The surface this binder covers is a mostly helical patch of oily side chains, edged with acidic and basic ones. It belongs to a histidine-containing phosphotransfer (HPt) domain protein from Lachnospiraceae.

The target: MSELLDKCKAYGADVTGAMERFMDDEELYEMCLEQFADDPGFAGLEKAVGEKQYKEAFEHAHALKGVAGNLGLTPLFEAVCELVEPLRAEDYSNIDAEYARIEEERERLNKLIGR

The starting 72-residue minibinder: MTRRERMRLRFILVALRLARNIRAADSSGNRDARDDYARDGYENLFDLLISVMYRNGFLDDEEREFFRRLLR

Predicted complex (target, then binder):
Amino acid sequence: MSELLDKCKAYGADVTGAMERFMDDEELYEMCLEQFADDPGFAGLEKAVGEKQYKEAFEHAHALKGVAGNLGLTPLFEAVCELVEPLRAEDYSNIDAEYARIEEERERLNKLIGR
Amino acid sequence: MTRRERMRLRFILVALRLARNIRAADSSGNRDARDDYARDGYENLFDLLISVMYRNGFLDDEEREFFRRLLR
């Protein structure tokens, strides 16, 4: 197990579940993790929330949720879920706070991969 | 075997696992976007994996498009 995967476990990632989906291929997982940290959906979500384009924000957040979940990134996944469900329900009363949680978890992900 | 050939084989093994997971999700009828293991989640992961392989030069344009069509 690589140093990065040890850090993922310490972060709270479900590495066991992710490795099942990746056939225990640690290198492919790490490559996907590094590229996911640069996923344009993060910038798209930030822009959509800032412009109050909440239908567009939902599309970005929903796609990020699926990848975060399958990569086993539980803290980020949970933060994304906390935004996705209000967006789905068209409850925009607390979107900025919910988005801020995702930004925090993205910053933790960036530190995890050495950015 | 070259590093490129090894990476392509490893990608194919993971892709087959994801395709199996997508078929299992389709058989269950689970379309709930809240479920990590719903079809949409596996498709998004597969698209990320294809992008990783393409960006690193392990798939050409035709292969990238071929695998992207497999998501349908």

Every structure and outcome here is a computed prediction, untested by experiment. Each round makes replacements in the best binder so far, the incumbent.

Round 1 puts tryptophan in place of Met7, tyrosine for Phe11, glutamine for Asn21 and valine for Leu45. Met7 touches target Met31, and Leu45 meets target Phe22, Asn70 and Leu71. With these in place, the binder is predicted to underperform the incumbent. Val45 reaches only target Asn70, and the binder's salt bridges to target Glu27 vanish; either loss could matter.

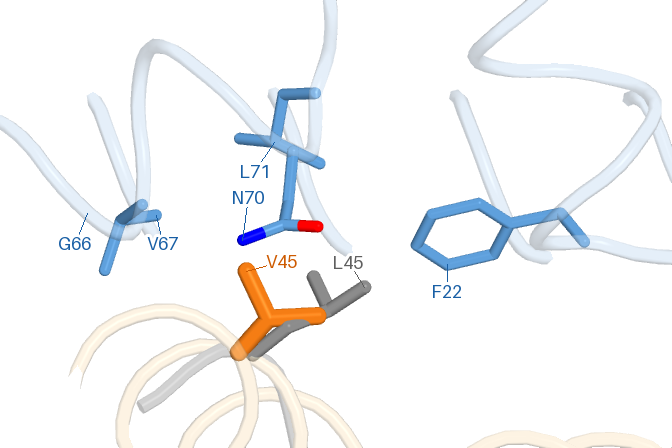
Valine in place of Leu45 near target Phe22, Asn70 and Leu71, with the old side chain gray, the new orange and the target blue. In every panel, a dashed line is a polar contact in that particular model; the discussion ignores those that don't recur across predictions.

Round 2 tries lysine in place of Arg10, phenylalanine for both Tyr37 and Leu45, and glutamate for Leu48. Arg10 pairs with target Asp25 and Glu27, while Leu48 lies against target Cys32, Gln35 and Phe36. So, variant versus incumbent: predicted binding is about the same, and the incumbent stays. Phe37 gains target Gly69 and Asn70, perhaps offsetting repulsion between Glu48 and target Asp39.

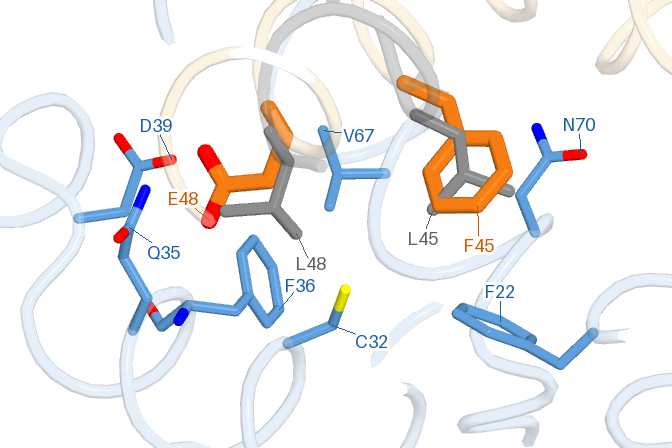
Glutamate in place of Leu48 and phenylalanine for Leu45, near target Phe22, Phe36 and Asp39.

Round 3 brings glutamine in place of Arg34, glycine for Leu48, tryptophan for Arg55 and isoleucine for Phe58. Only Leu48 has substantial target contact. Afterward, the binder is expected to hold on far more loosely. No reliable pose emerges, but glycine plausibly removes packing and weakens the binder's second helix.

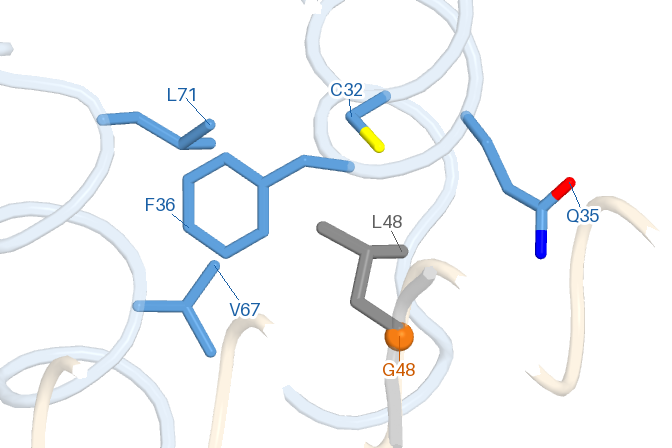
Glycine in place of Leu48, overlaid on the earlier pose near target Cys32, Gln35 and Phe36.

Round 4 puts glutamine in place of Arg34, leucine for Asn44, lysine for Met53 and glutamate for Asn56. Asn56 rests on target Met31; the others only graze the target. The modelled complex binds far less tightly than the incumbent. Its arrangement is too uncertain for contacts to explain why.

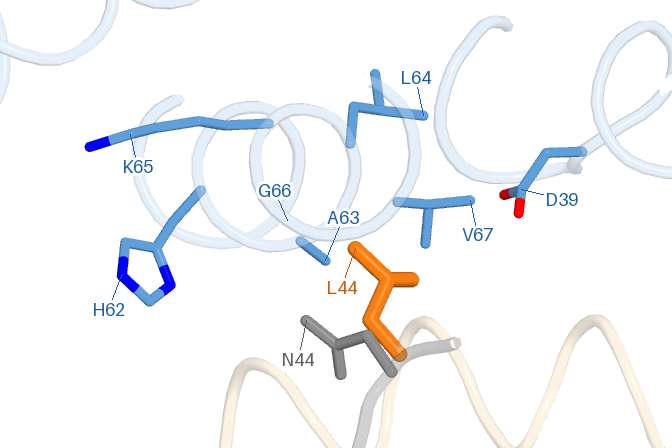
Leucine in place of Asn44, overlaid on the earlier pose near target His62, Ala63 and Val67.

Round 5 tries tryptophan in place of Phe11, which brushes target Leu28, and histidine for Tyr42, which touches target Asn70. The pair is predicted to lower affinity. Both newcomers form hydrogen bonds, and Trp11 spreads over target Asp25, Glu27, Leu28 and Met31. It may crowd its neighbors, since binder Met7 and Arg10 lose contacts.

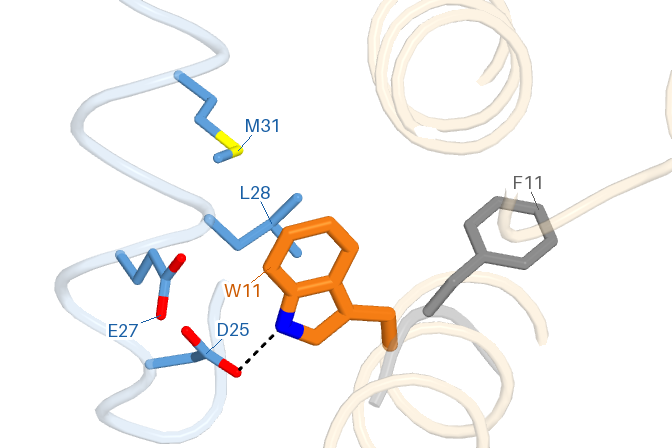
Tryptophan in place of Phe11, near target Asp25, Glu27, Leu28 and Met31.

Round 6 puts histidine in place of Arg3, which pairs with target Glu27, and glutamine for Leu45, beside target Phe22 and Leu71. With these in place, predicted binding falls far below the incumbent's. The binder cannot be placed reliably; a lost charge pair and a polar group on an oily patch are both suspects.

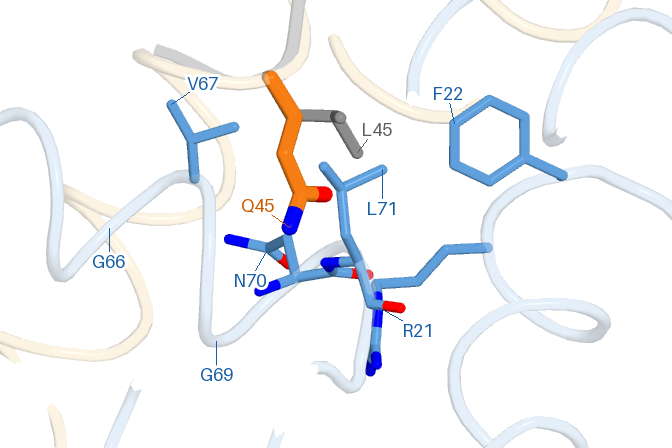
Glutamine in place of Leu45, overlaid on the earlier pose near target Phe22, Asn70 and Leu71.

Round 7 brings leucine in place of Met7, serine for Asn30, and phenylalanine for both Leu45 and Leu48. Met7 touches target Met31, Asn30 has no steady partner, and the two leucines cover the oily center. So, variant versus incumbent: the variant is predicted to bind tighter, and it takes over. Both rings keep the leucines' contacts and add target Val67, suggesting a better-filled interface. Leu7 meets target Glu27.

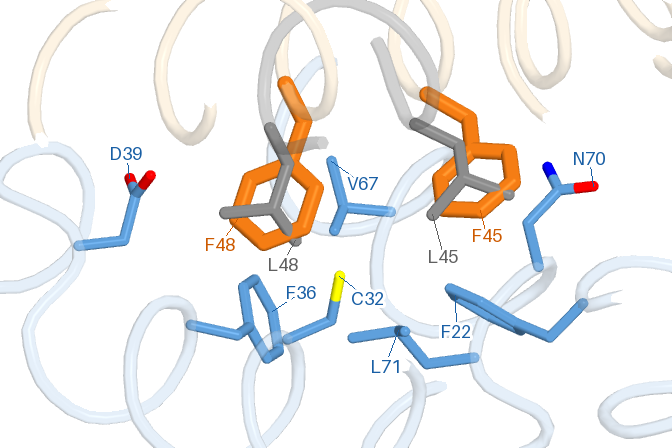
Phenylalanine in place of Leu45 and Leu48, near target Phe22, Phe36 and Val67.

Round 8 tries glutamate in place of Arg6, tyrosine for both Arg17 and Gly41, and isoleucine for the central Phe48. Arg6 pairs with target Glu27, Arg17 touches target Glu20 and Met23, and Gly41's backbone hydrogen-bonds to target Asn70. Afterward, the computed hold is far looser, with no dependable pose. Charge reversal at position 6 or crowding at 41 could be responsible.

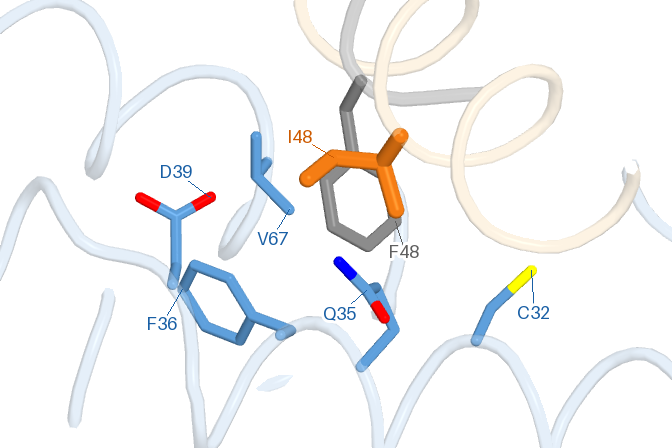
Isoleucine in place of Phe48, near target Cys32, Phe36 and Val67.

Round 9 puts valine in place of Arg10, tryptophan for Leu13, glutamine for Tyr37 and histidine for Val52. Arg10 bonds to target Asp25 and the backbone of target Met23, a residue Leu13 also touches; Val52 meets target Gln35. The modelled complex binds far less tightly. Val10 packs but cannot make those bonds, and Trp13 hardly reaches the target, which probably outweighs His52's new hydrogen bond.

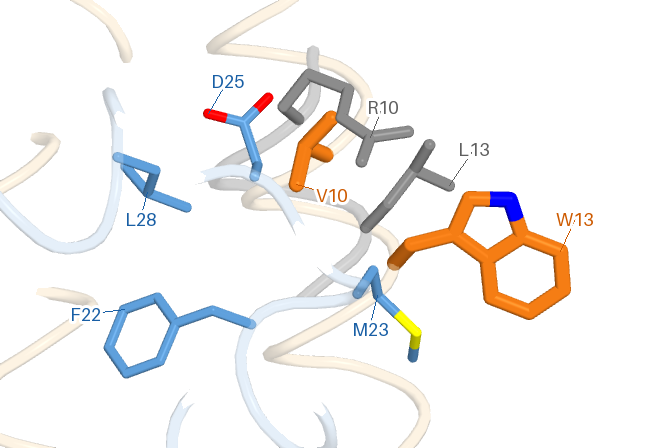
Valine in place of Arg10 and tryptophan for Leu13, near target Met23 and Asp25.

Round 10 brings phenylalanine in place of Arg10, glutamine for Tyr37, and tryptophan for both Phe11 and Phe45. Phe11 covers target Leu28, Met31 and Cys32, and Phe45 covers target Phe22, Val67, Asn70 and Leu71. This set is predicted to lower affinity sharply. Trp45 retains its partners, so the trouble may lie in the binder's first helix, where positions 7, 10, 11 and 14 shed contacts.

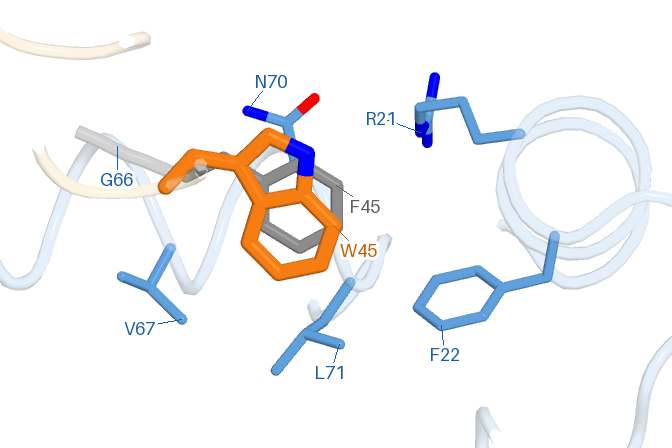
Tryptophan in place of Phe45, near target Phe22, Val67 and Asn70.

Round 11 tries glutamate in place of Val14, which sits on target Phe22 and Met23, and leucine for Phe48, which spans target Cys32, Gln35, Phe36 and Val67. With these in place, the binder is expected to trail the incumbent by far. Glu14 finds no steady partner, and Leu48 keeps only target Gln35 and Phe36. A charge likely suits Val14's oily spot poorly.

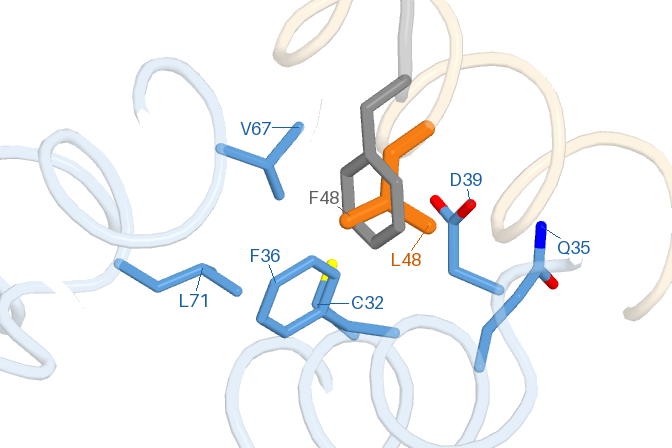
Leucine in place of Phe48, near target Gln35, Phe36 and Val67.

Round 12 puts methionine in place of Leu7, leucine for both central rings, Phe45 and Phe48, and isoleucine for the binder's own Leu71. Leu7 touches target Glu27, while binder Leu71 lacks steady contact. So, variant versus incumbent: the variant is predicted to bind more weakly. Neither new leucine reaches target Val67, hinting that at least one ring is useful.

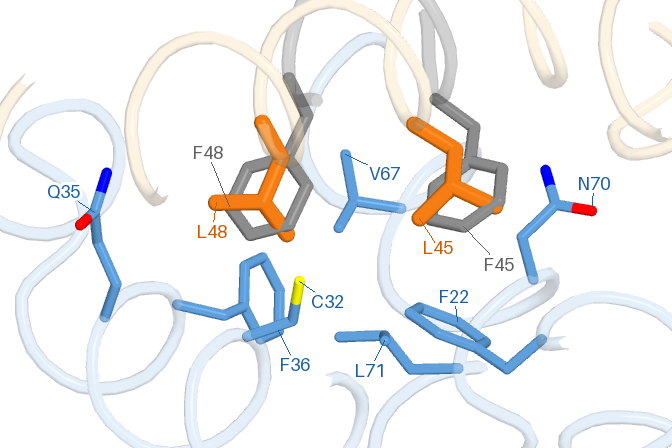
Leucine in place of Phe45 and Phe48, near target Phe22, Phe36 and Val67.

Round 13 brings phenylalanine in place of Asn44, which hydrogen-bonds to target His62, and valine for binder Phe58, which leans on target Met31. Afterward, the modelled hold is looser. Phe44 packs against target His62 and Ala63 without those bonds, and Val58 loses touch; either could account for the drop.

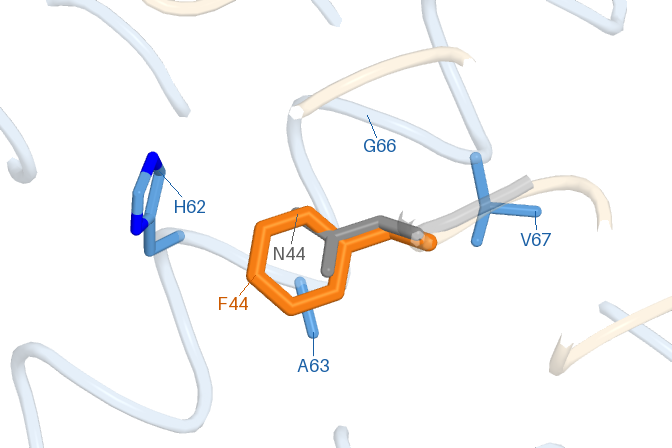
Phenylalanine in place of Asn44, near target His62 and Ala63.

Round 14 tries phenylalanine in place of Arg10, tyrosine for Phe45, leucine for Phe48 and histidine for Phe58. Together the old residues cover the target's Met23 loop, oily center and Met31. The computed complex binds far less tightly. The binder shifts, position 10 loses its polar bonds, and Tyr45 misses target Val67 and Leu71, suggesting several anchors give way together.

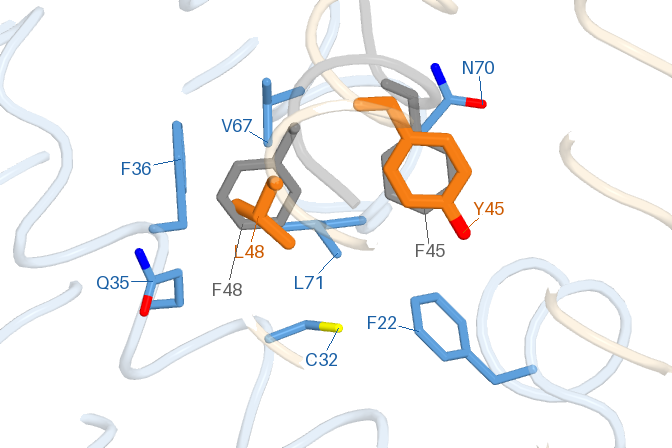
Leucine in place of Phe48 and tyrosine for Phe45, near target Phe22, Phe36 and Asn70.

Round 15 puts aspartate in place of Arg17, which touches target Met23 and the backbone of target Glu20, and leucine for the central Phe48. The pair is predicted to enhance affinity and is carried forward. Asp17 still touches target Met23, Leu48 meets target Gln35, Phe36 and Leu71, and binder Leu7 and Leu49 gain target Leu28. The helices may settle better, though other contacts are lost and the cause is unclear.

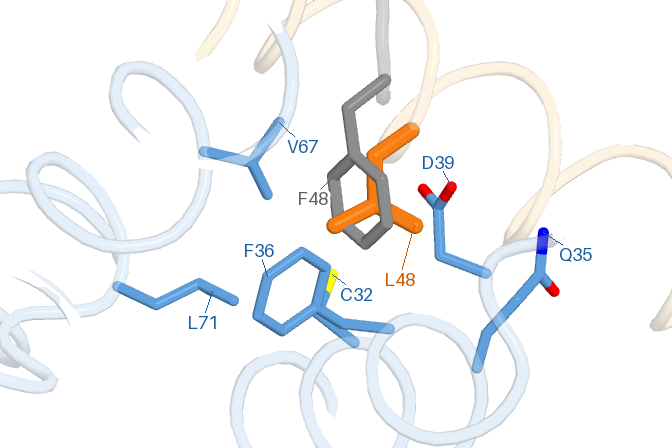
Leucine in place of Phe48, near target Gln35, Phe36 and Leu71.

Round 16 brings arginine in place of Asn21, isoleucine for Ala25, aspartate for Tyr37 and serine for Asn44. The first two lack steady contacts, Tyr37 touches target Phe77, and Asn44 touches target Ala63. With these in place, the binder is predicted to outbind the incumbent, and succeeds it. Asp37 forms salt bridges with target Lys65 and Arg88, the likeliest gain despite nearby target Glu85, although it is never tested alone.

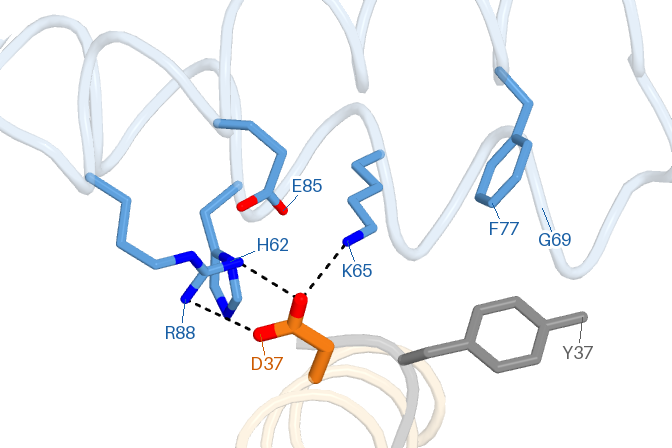
Aspartate in place of Tyr37, near target Lys65, Glu85 and Arg88.

Round 17 tries phenylalanine in place of Arg10, tryptophan for Leu13, threonine for Leu48 and valine for Met53. The first two touch target Met23, Leu48 meets target Gln35 and Phe36, and Met53 skims target Leu28. So, variant versus incumbent: the variant's predicted binding is far weaker. Phe10 cannot supply the hydrogen bond to the target's backbone, and Thr48 reaches only target Val67; both plausibly hurt.

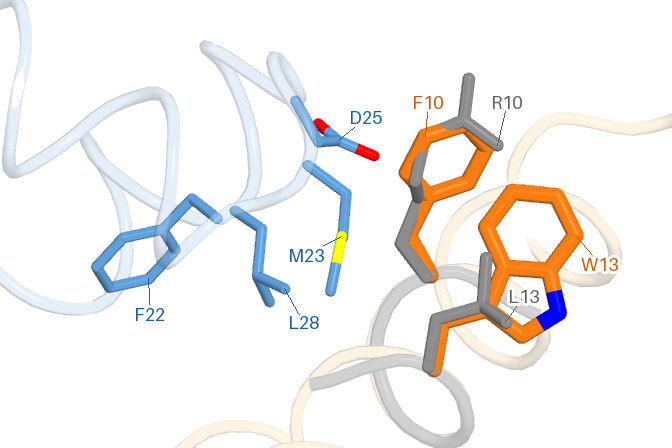
Phenylalanine in place of Arg10 and tryptophan for Leu13, near target Phe22, Met23 and Asp25.

The best design comes from round 16: MTRRERLRLRFILVALDLARRIRAIDSSGSRDARDDDARDGYESFFDLLISVMYRNGFLDDEEREFFRRLLR

It carries Leu7, Asp17, Arg21, Ile25, Ser30, Asp37, Ser44 and Phe45, with position 48 back to leucine. Its interface is confidently modelled, and its predicted binding is far better than at the start.

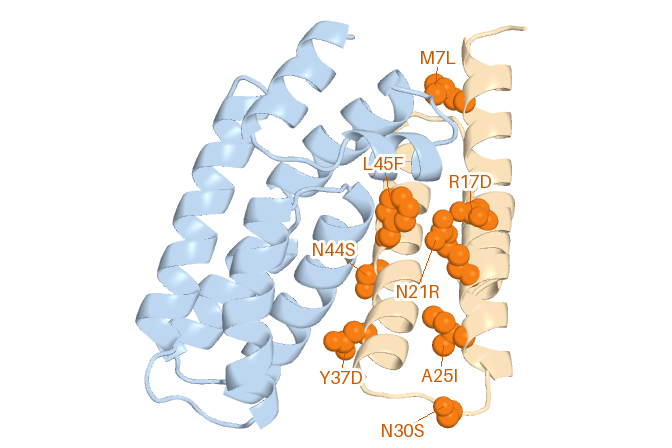
The final complex, with the target pale blue, the binder pale orange and side chains that differ from the start as orange spheres.

What does this target want? Replacements always come in groups here, so single-position lessons are inferences. The predictions favor an oily center on the binder: phenylalanine at 45 against target Phe22, leucine or phenylalanine at 48 against target Phe36, and small to medium hydrophobic side chains at 13, 14, 49 and 52. Around it they favor complementary charges, with arginines at 3, 6 and 10 near target Asp25 and Glu27, and aspartate at 37 facing target Lys65 and Arg88. Glycine at 41 keeps the backbone close to target Asn70.

The predictions disfavor designs with an uncharged residue at 10, tryptophan at 11 or 13, glutamate at 14, valine or glutamine at 45, or glycine, isoleucine or threonine at 48.